# Mutating a minibinder against an AA1-like domain

An aspartate lies midway along a strand of the target, flanked by a cysteine and a threonine, at the heart of a site built largely from β-strands. The target is an AA1-like domain-containing protein from Pleosporales, and the sequence shown may be just one domain of it.

Target sequence: MKFTAPATLLAASVLSPLVSATAYLSYCQVSHSSNGNDFLIKVQSIPDVSKSSICGSSDRQIRSSAKGWSINVKYLTCDTGKTTPDMQILVKLDKQSPSTQRTALFNGLQAAFGSQGFNWNANQCNLAGIPT

Starting binder, 66 residues: MKSGNTYRINLMRHWKTGDYRIVIAITRPDGTVSIKALPYSDEEEAIKQFKEFVKNPEDTEDLVNV

Modelled complex:
Amino acid sequence: MKFTAPATLLAASVLSPLVSATAYLSYCQVSHSSNGNDFLIKVQSIPDVSKSSICGSSDRQIRSSAKGWSINVKYLTCDTGKTTPDMQILVKLDKQSPSTQRTALFNGLQAAFGSQGFNWNANQCNLAGIPT
Amino acid sequence: MKSGNTYRINLMRHWKTGDYRIVIAITRPDGTVSIKALPYSDEEEAIKQFKEFVKNPEDTEDLVNV
Repeated sequence: MKFTAPATLLAASVLSPLVSATAYLSYCQVSHSSNGNDFLIKVQSIPDVSKSSICGSSDRQIRSSAKGWSINVKYLTCDTGKTTPDMQILVKLDKQSPSTQRTALFNGLQAAFGSQGFNWNANQCNLAGIPT
Repeated sequence: MKSGNTYRINLMRHWKTGDYRIVIAITRPDGTVSIKALPYSDEEEAIKQFKEFVKNPEDTEDLVNV
């Protein structure tokens, strides 16, 4: 009895765990300004069908993590690509140290991608030269 | 005439609206970075503008506040 299940249900079940297992951070740039620090993050190996939902989860989870650390999210955009990168996040974080900001950001990303698939090096967001 | 800037320009889509975006990051010689996302609702216009920026990245300087 191997007949069609609704593709929507199977896709929803598979999207979160499998995408999280394979995704990786390909780039991070940190820049300082008078009203906060910008983090530009690029992520690869996200299947096309998952890109929008992972962006939405990242938006929510980063904002939630920042709130728990008393960090102000000045803006956050998540963009998807057909070519490299698959996903790009631009976020400006204000209040708390740059190290705390990076921690909050990566905690949010970890929550969005799930613990099994999160194998990124947060030190790619290099904080050298960012005022504390 | 070379500015010494580094330009990163990407054509992307906003996750929620589906609008096209050109995301521009300019790194100055002193290491400061300015970043801006320019939205476009029309795919052909976004692609045309993206190609023009890649060809002449200095044109992005007036669009991205330092």

Nothing here is measured: every structure and outcome comes from computational prediction.

The binder presents three strands to the target, and a loop carrying its W15 rests against the target's C55, G56 and C78. Each variant is made from, and compared with, the current lead, meaning the best design up to that point. All mutations are in the binder.

## N10->D

Q: N10, on the binder's first strand, hydrogen-bonds to the target's K42. Is N10->D predicted to be a gain-of-affinity mutation?

A: No, predicted affinity is about the same, and the starting design remains the lead. D10 forms a salt bridge with the same lysine. Aspartate is costlier to strip of water than asparagine, which may cancel the benefit of pairing charges.

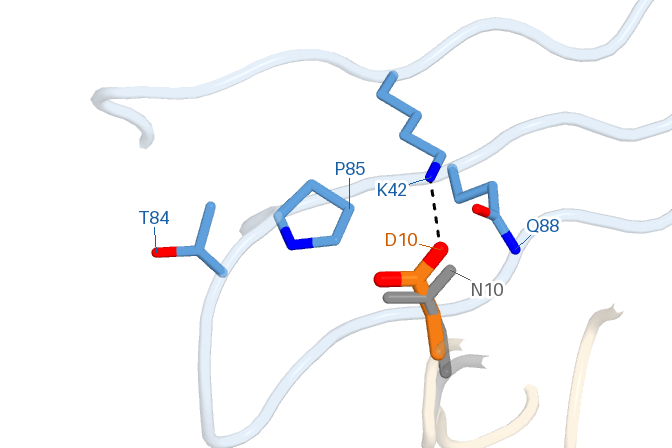
N10->D near the target's K42, T84, P85 and Q88, with the old side chain gray, the new one orange and target residues blue. Each close-up shows one of several predicted models, with close polar atoms joined by dashes; a bond that most other predictions lack is treated as absent in the text.

## F50->Y

Q: F50 sits in the binder's helix and has no lasting contact with the target. Where does F50->Y stand relative to the current lead in predicted binding?

A: Ahead of it, and this variant becomes the lead. Y50 makes no lasting contact either, so the interface offers no explanation. The added hydroxyl may help settle the binder's own fold.

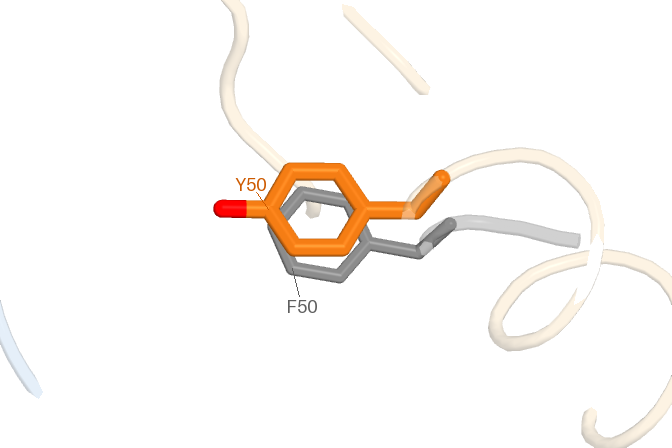
F50->Y, with no target residue near enough to draw.

## M12->R + A25->I

Q: M12, on the first strand, nestles against the target's D79, T80, G81, P85 and Q88. A25, on the second, grazes the target's Y27 and L40. Is M12->R + A25->I a predicted upgrade for binding?

A: No, it is a large downgrade, and the mutations are dropped. The model finds no reliable placement for the binder. Arginine may bring a charge into a snug space, or isoleucine may crowd its neighbours; this pair cannot separate the two.

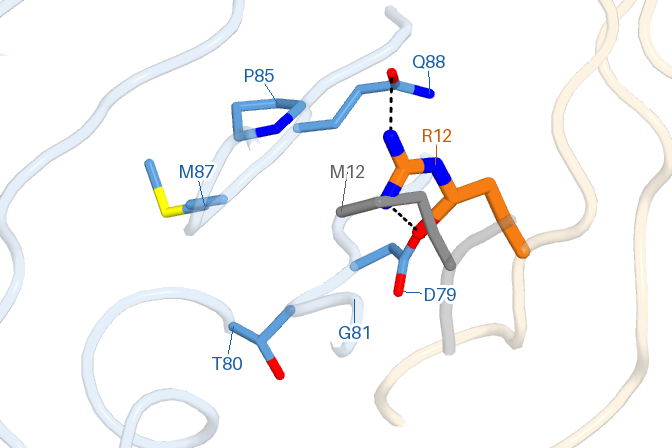
M12->R among the target's D79, T80, G81, P85, M87 and Q88.

## R13->Q + I35->K

Q: R13, on the first strand, shares a backbone hydrogen bond with the target's T80. I35, on the third, lies against the target's Q29, S31, L40 and L90. Say whether R13->Q + I35->K raises predicted binding.

A: It doesn't; it lowers it sharply, and the lead stands. How the chains meet becomes uncertain. A lysine charge beside two leucines is a plausible cause, although the change at position 13 may contribute.

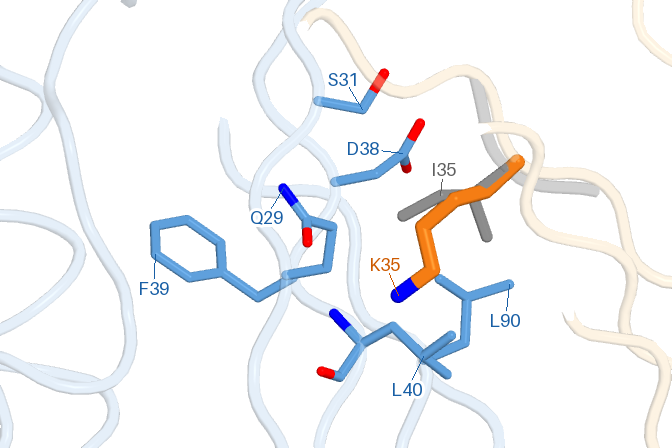
I35->K, overlaid on the earlier design's pose, with the target's Q29, S31, D38, F39, L40 and L90.

## H14->R

Q: H14, at the end of the first strand, makes a backbone hydrogen bond to the target's D79. True or false: H14->R is expected to outperform the current lead in binding.

A: False, it is expected to underperform and is not kept. Arginine might seem a natural partner for the aspartate, but no dependable complex emerges. Its length may be awkward where the two strands come together.

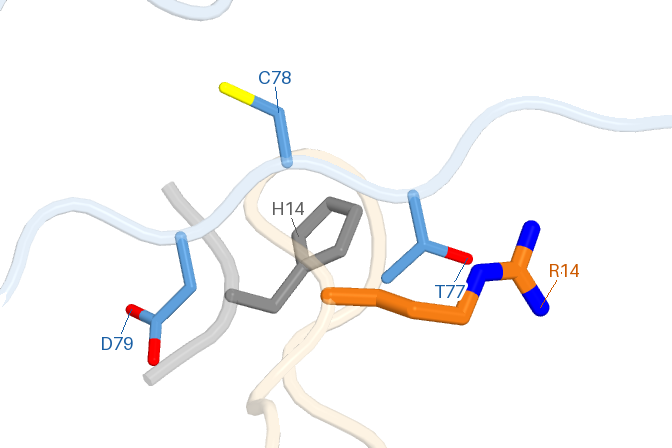
H14->R beside the target's T77, C78 and D79.

## M12->Q

Q: M12 fills the space between the target's D79 to G81 stretch, P85 and Q88. What is your best estimate: does M12->Q strengthen, weaken or preserve binding?

A: It weakens binding greatly, by the computed estimate, and methionine stays. The binder has no well-defined position on the target. Glutamine is unbranched near the backbone and similar in length, so the likely problem is a polar amide replacing a nonpolar tip.

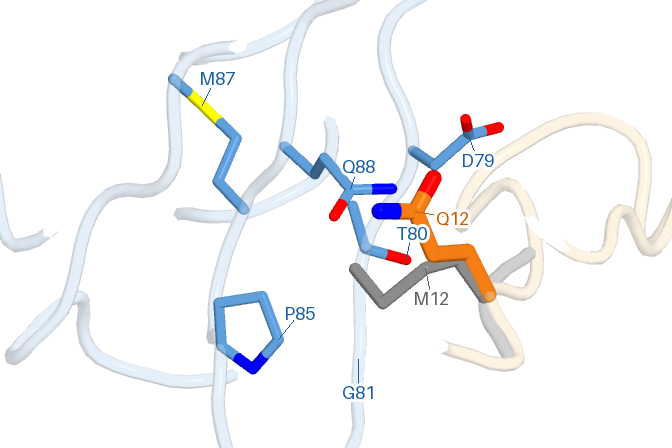
M12->Q, overlaid on the earlier design's pose, with the target's D79, T80, G81, P85, M87 and Q88.

## M12->I

Q: The same methionine reaches across the target's D79, T80 and G81 to P85 and Q88. Is M12->I predicted to gain affinity?

A: No, it reduces predicted affinity and is set aside. The docking is too uncertain for new contacts to be read. Isoleucine is nonpolar but shorter and branched next to the backbone, which suggests that shape matters as well as polarity.

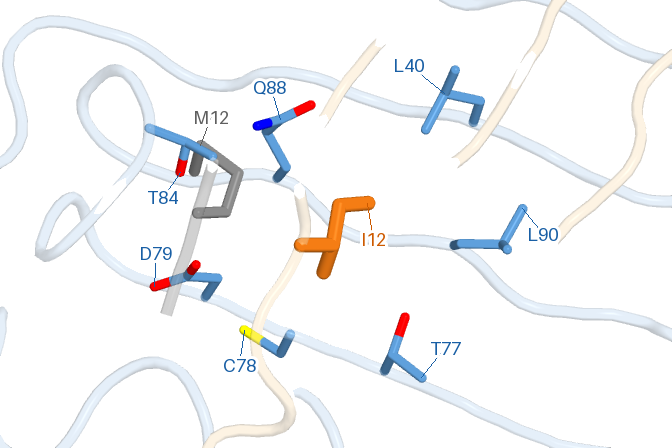
M12->I, shown with the target's L40, T77, C78, D79, T84, Q88 and L90.

## R13->F

Q: R13 holds the target's T80 through a backbone-to-backbone hydrogen bond. Where does R13->F stand against the current lead in modelled binding?

A: Behind it, so arginine remains. The model cannot place this variant with assurance. Phenylalanine could in principle make the same backbone bond, so the earlier contact does not explain the loss.

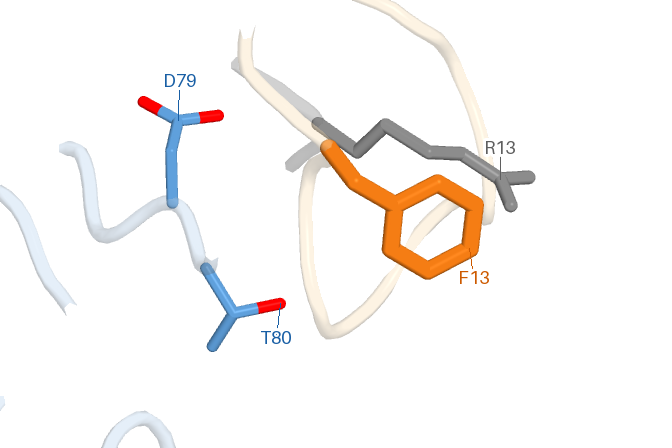
R13->F next to the target's D79 and T80.

## M12->F + I35->V

Q: M12 sits against the target's D79 to G81, P85 and Q88, while I35 covers the target's Q29, S31, L40 and L90. Is M12->F + I35->V an upgrade in predicted binding?

A: No, it is a steep downgrade, and neither mutation is kept. No trustworthy arrangement of the chains is found. A rigid ring may not fit where methionine bends, and valine may leave a gap, but the loss cannot be assigned to either alone.

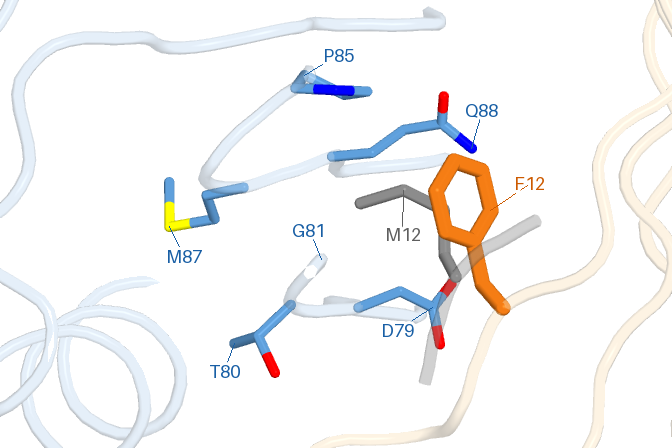
M12->F with the target's D79, T80, G81, P85, M87 and Q88.

## A37->F

Q: A37, on the third strand, only brushes the target's L90. Say whether A37->F raises computed binding.

A: It doesn't; it lowers it, and the lead is unchanged. F37 settles against the target's Y75 and L90, and the binder's R21 gains a hydrogen bond to the target's T77. These contacts look favorable and do not account for the result, though accommodating the ring might strain the fit elsewhere.

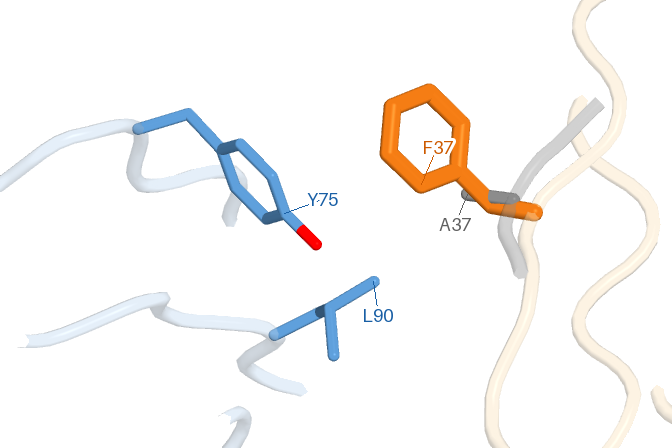
A37->F beside the target's Y75 and L90.

## N10->Q + S34->E

Q: N10 hydrogen-bonds to the target's K42, and S34, on the third strand, just skims the target's S31. True or false: N10->Q + S34->E would outperform the current lead in predicted binding.

A: False, it would underperform, and both mutations are discarded. The binder's placement is left in doubt. The longer amide may overshoot the lysine, or the glutamate may add an unwelcome charge; the two effects are not separated.

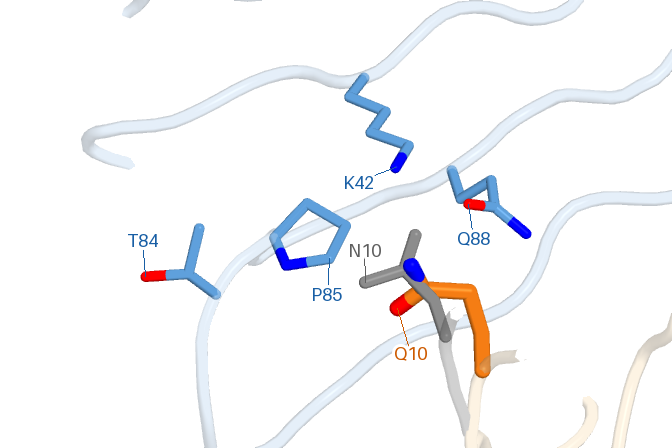
N10->Q near the target's K42, T84, P85 and Q88.

## R8->Q + I35->L

Q: R8, on the first strand, leans on the target's Y27, and I35 touches the target's Q29, S31, L40 and L90. By your best estimate, does R8->Q + I35->L strengthen, weaken or preserve binding?

A: It roughly preserves binding, by this prediction, so the lead stays. Q8 keeps the contact with Y27 and adds a hydrogen bond to the target's K42. L35 trades Q29 for the target's D38 while retaining the rest, and the binder's R21 now lies against the target's D79. Both mutations may be tolerated, or a gain from one may mask a loss from the other.

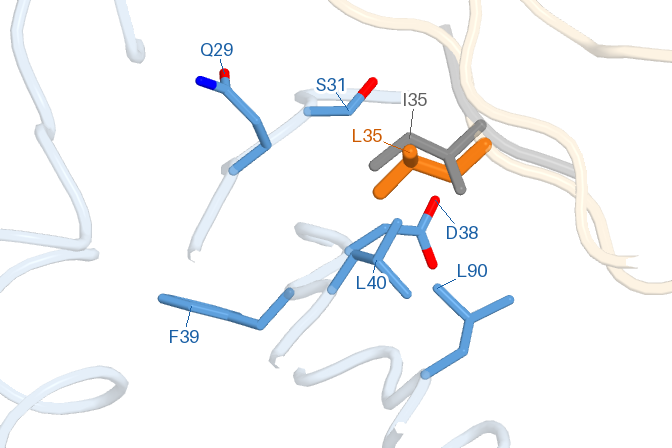
I35->L with the target's Q29, S31, D38, F39, L40 and L90.

## V23->A

Q: V23, on the second strand, rests on the target's L40 and Q88. Is V23->A predicted to be a gain-of-affinity mutation?

A: No, predicted affinity falls, and valine is retained. A23 loses L40 and scarcely reaches Q88, although the binder's R21 picks up contact with the target's D79. Removing two methyl groups probably leaves a hollow over the leucine.

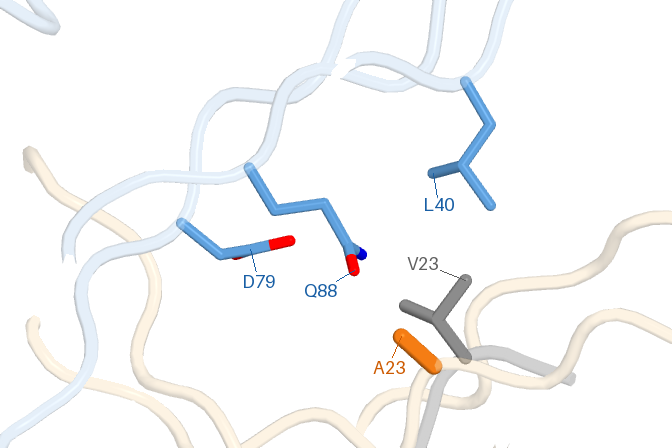
V23->A facing the target's L40, D79 and Q88.

## R8->N

Q: R8 lies along the ring of the target's Y27. Where does R8->N stand relative to the current lead in predicted binding?

A: Far ahead, and it becomes the lead. N8 still touches Y27 and also hydrogen-bonds to the target's K42. The binder's N10 gains contact with the target's P85, while H14 gives up its backbone bond to the target's D79 and meets the target's T77.

Removing a positive charge near K42 may help. Yet Q8 also removes that charge and bonds to the lysine, with no net gain alongside I35->L, so asparagine's shorter reach may matter too.

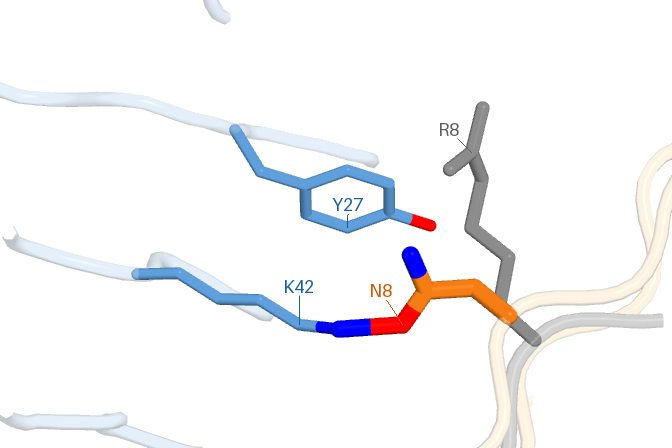
R8->N with the target's Y27 and K42.

## M12->L

Q: In the lead carrying N8 and Y50, M12 contacts the target's D79, T80, G81, P85 and Q88. Is M12->L a predicted upgrade for binding?

A: No, it is a downgrade and is not adopted. L12 keeps these contacts except the one with G81. Its forked, shorter side chain probably cannot reach as far into the space as methionine does.

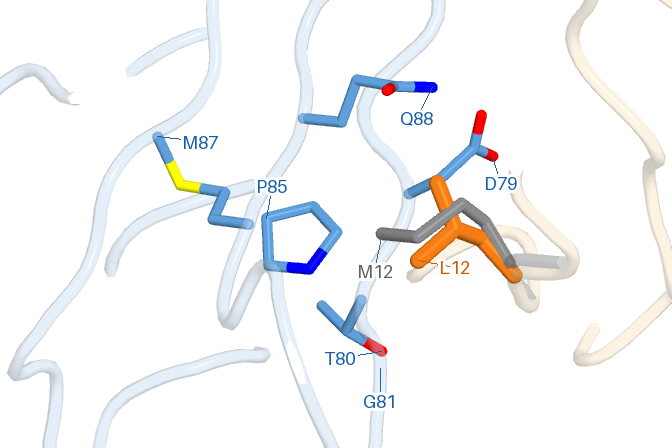
M12->L among the target's D79, T80, G81, P85, M87 and Q88.

## N10->D + H14->N

Q: N10 now hydrogen-bonds to the target's K42 and touches its P85, and H14 rests on its T77. Say whether N10->D + H14->N raises predicted binding.

A: It does, and both mutations pass into the lead. D10 forms a salt bridge with K42 and stays against P85, while N14 only lightly touches the target's T77, C78 and D79.

N10->D alone makes no clear difference in the starting design, where position 8 is arginine. The salt bridge may be worth more in this setting, or the smaller residue at 14 may ease the strands together. Neither mutation can claim the gain by itself.

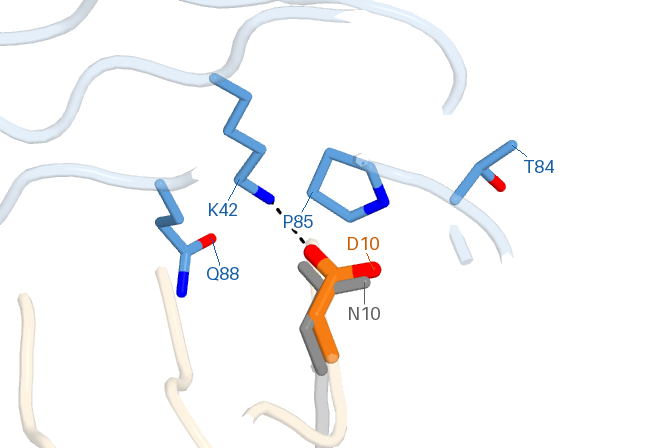
N10->D beside the target's K42, T84, P85 and Q88.

## M12->L with D10 and N14 present

Q: M12 now touches the target's M87 as well as D79, T80, G81, P85 and Q88. True or false: in this background, M12->L is predicted to outperform the current lead in binding.

A: False, it is predicted to underperform, and M12 stays. L12 misses both G81 and M87. That again fits the idea that this space needs methionine's reach.

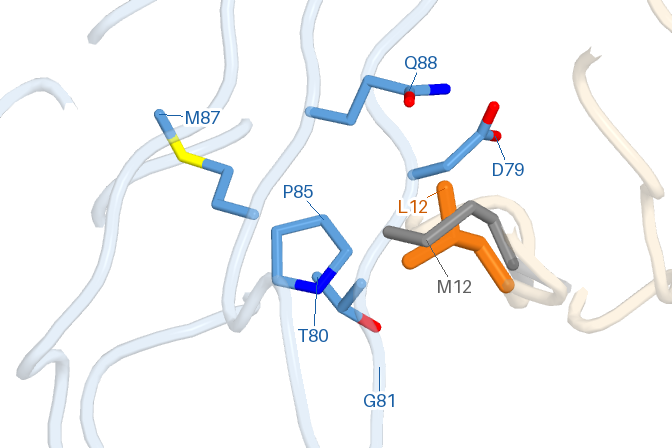
M12->L with the target's D79, T80, G81, P85, M87 and Q88.

## M12->L + V23->I

Q: M12 spans the target's D79 to G81, P85, M87 and Q88, and V23 meets the target's L40 and Q88. What is your best estimate: does M12->L + V23->I strengthen, weaken or preserve binding?

A: It weakens binding, by the model's estimate, and the lead holds. L12 again lacks G81 and M87, I23 has the same partners as valine, and the binder's N14 gains a hydrogen bond to the target's D79. Since M12->L alone also falls behind, it could explain the loss; the extra carbon at 23 does not rescue it.

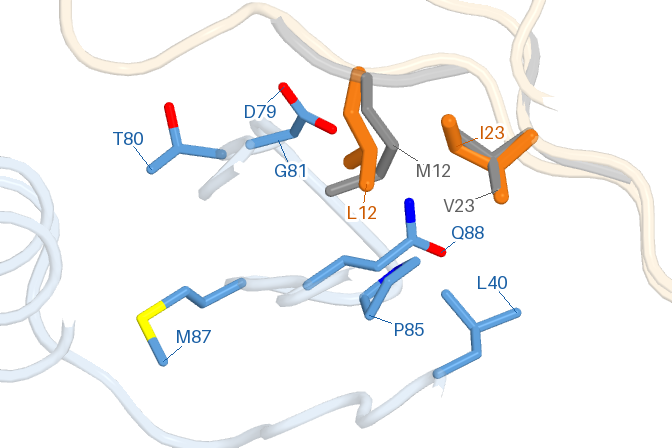
M12->L + V23->I with the target's L40, D79, T80, G81, P85, M87 and Q88.

## V33->W

Q: V33, on the third strand, sits against the target's Q29 and makes a backbone hydrogen bond to its S31. Is V33->W predicted to gain affinity?

A: No, predicted affinity drops steeply, and the mutation is rejected. The model no longer settles on a credible complex. The indole is probably too bulky for a spot where the binder's backbone runs close to the target.

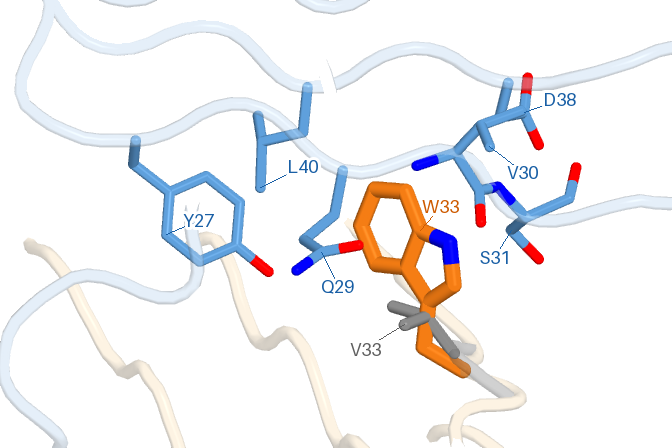
V33->W, overlaid on the earlier design's pose, with the target's Y27, Q29, V30, S31, D38 and L40.

## What this target wants from a binder

The best design overall carries R8->N + N10->D + H14->N + F50->Y. It is predicted to bind far better than the start, and its interface is modelled with confidence.

Final binder: MKSGNTYNIDLMRNWKTGDYRIVIAITRPDGTVSIKALPYSDEEEAIKQYKEFVKNPEDTEDLVNV

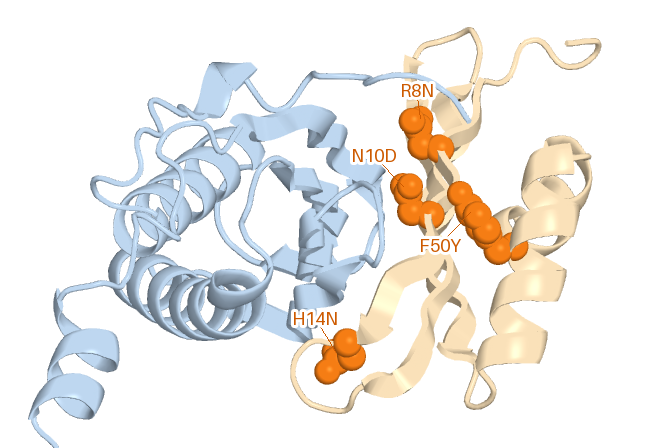
The whole final complex, with the target pale blue, the binder pale orange and the side chains that differ from the start as orange spheres.

The binder's first strand carries much of the modelled interface. R13 and the adjoining loop's W15 pair backbone to backbone with the target's T80 and C78, and W15 also covers the target's S52, C55 and G56. At the strand's other end, T6, Y7 and I9 engage the target's P131 and T132. Elsewhere, the binder's R21 and E43 form salt bridges with the target's D79 and K82, respectively. Of these binder residues, only R13 is tested by mutation.

The predictions favor methionine at binder position 12, whose long, flexible, nonpolar side chain beats glutamine, isoleucine and leucine in single mutations. Near the target's Y27 and K42 they favor short polar side chains: N8, which in the final complex touches Y27 and hydrogen-bonds to the target's I130 backbone, and D10, paired with K42 and adopted together with N14. Over the target's L40 and L90 they favor medium-sized aliphatic residues, V23 and I35, with leucine possibly acceptable at 35. They also favor Y50, for reasons the contacts do not reveal.

The predictions argue against shrinking V23, putting arginine at 14, or introducing aromatic bulk at 13, 33 or 37. Charged residues at 12 and 35 also look risky, though they appear only in paired mutations.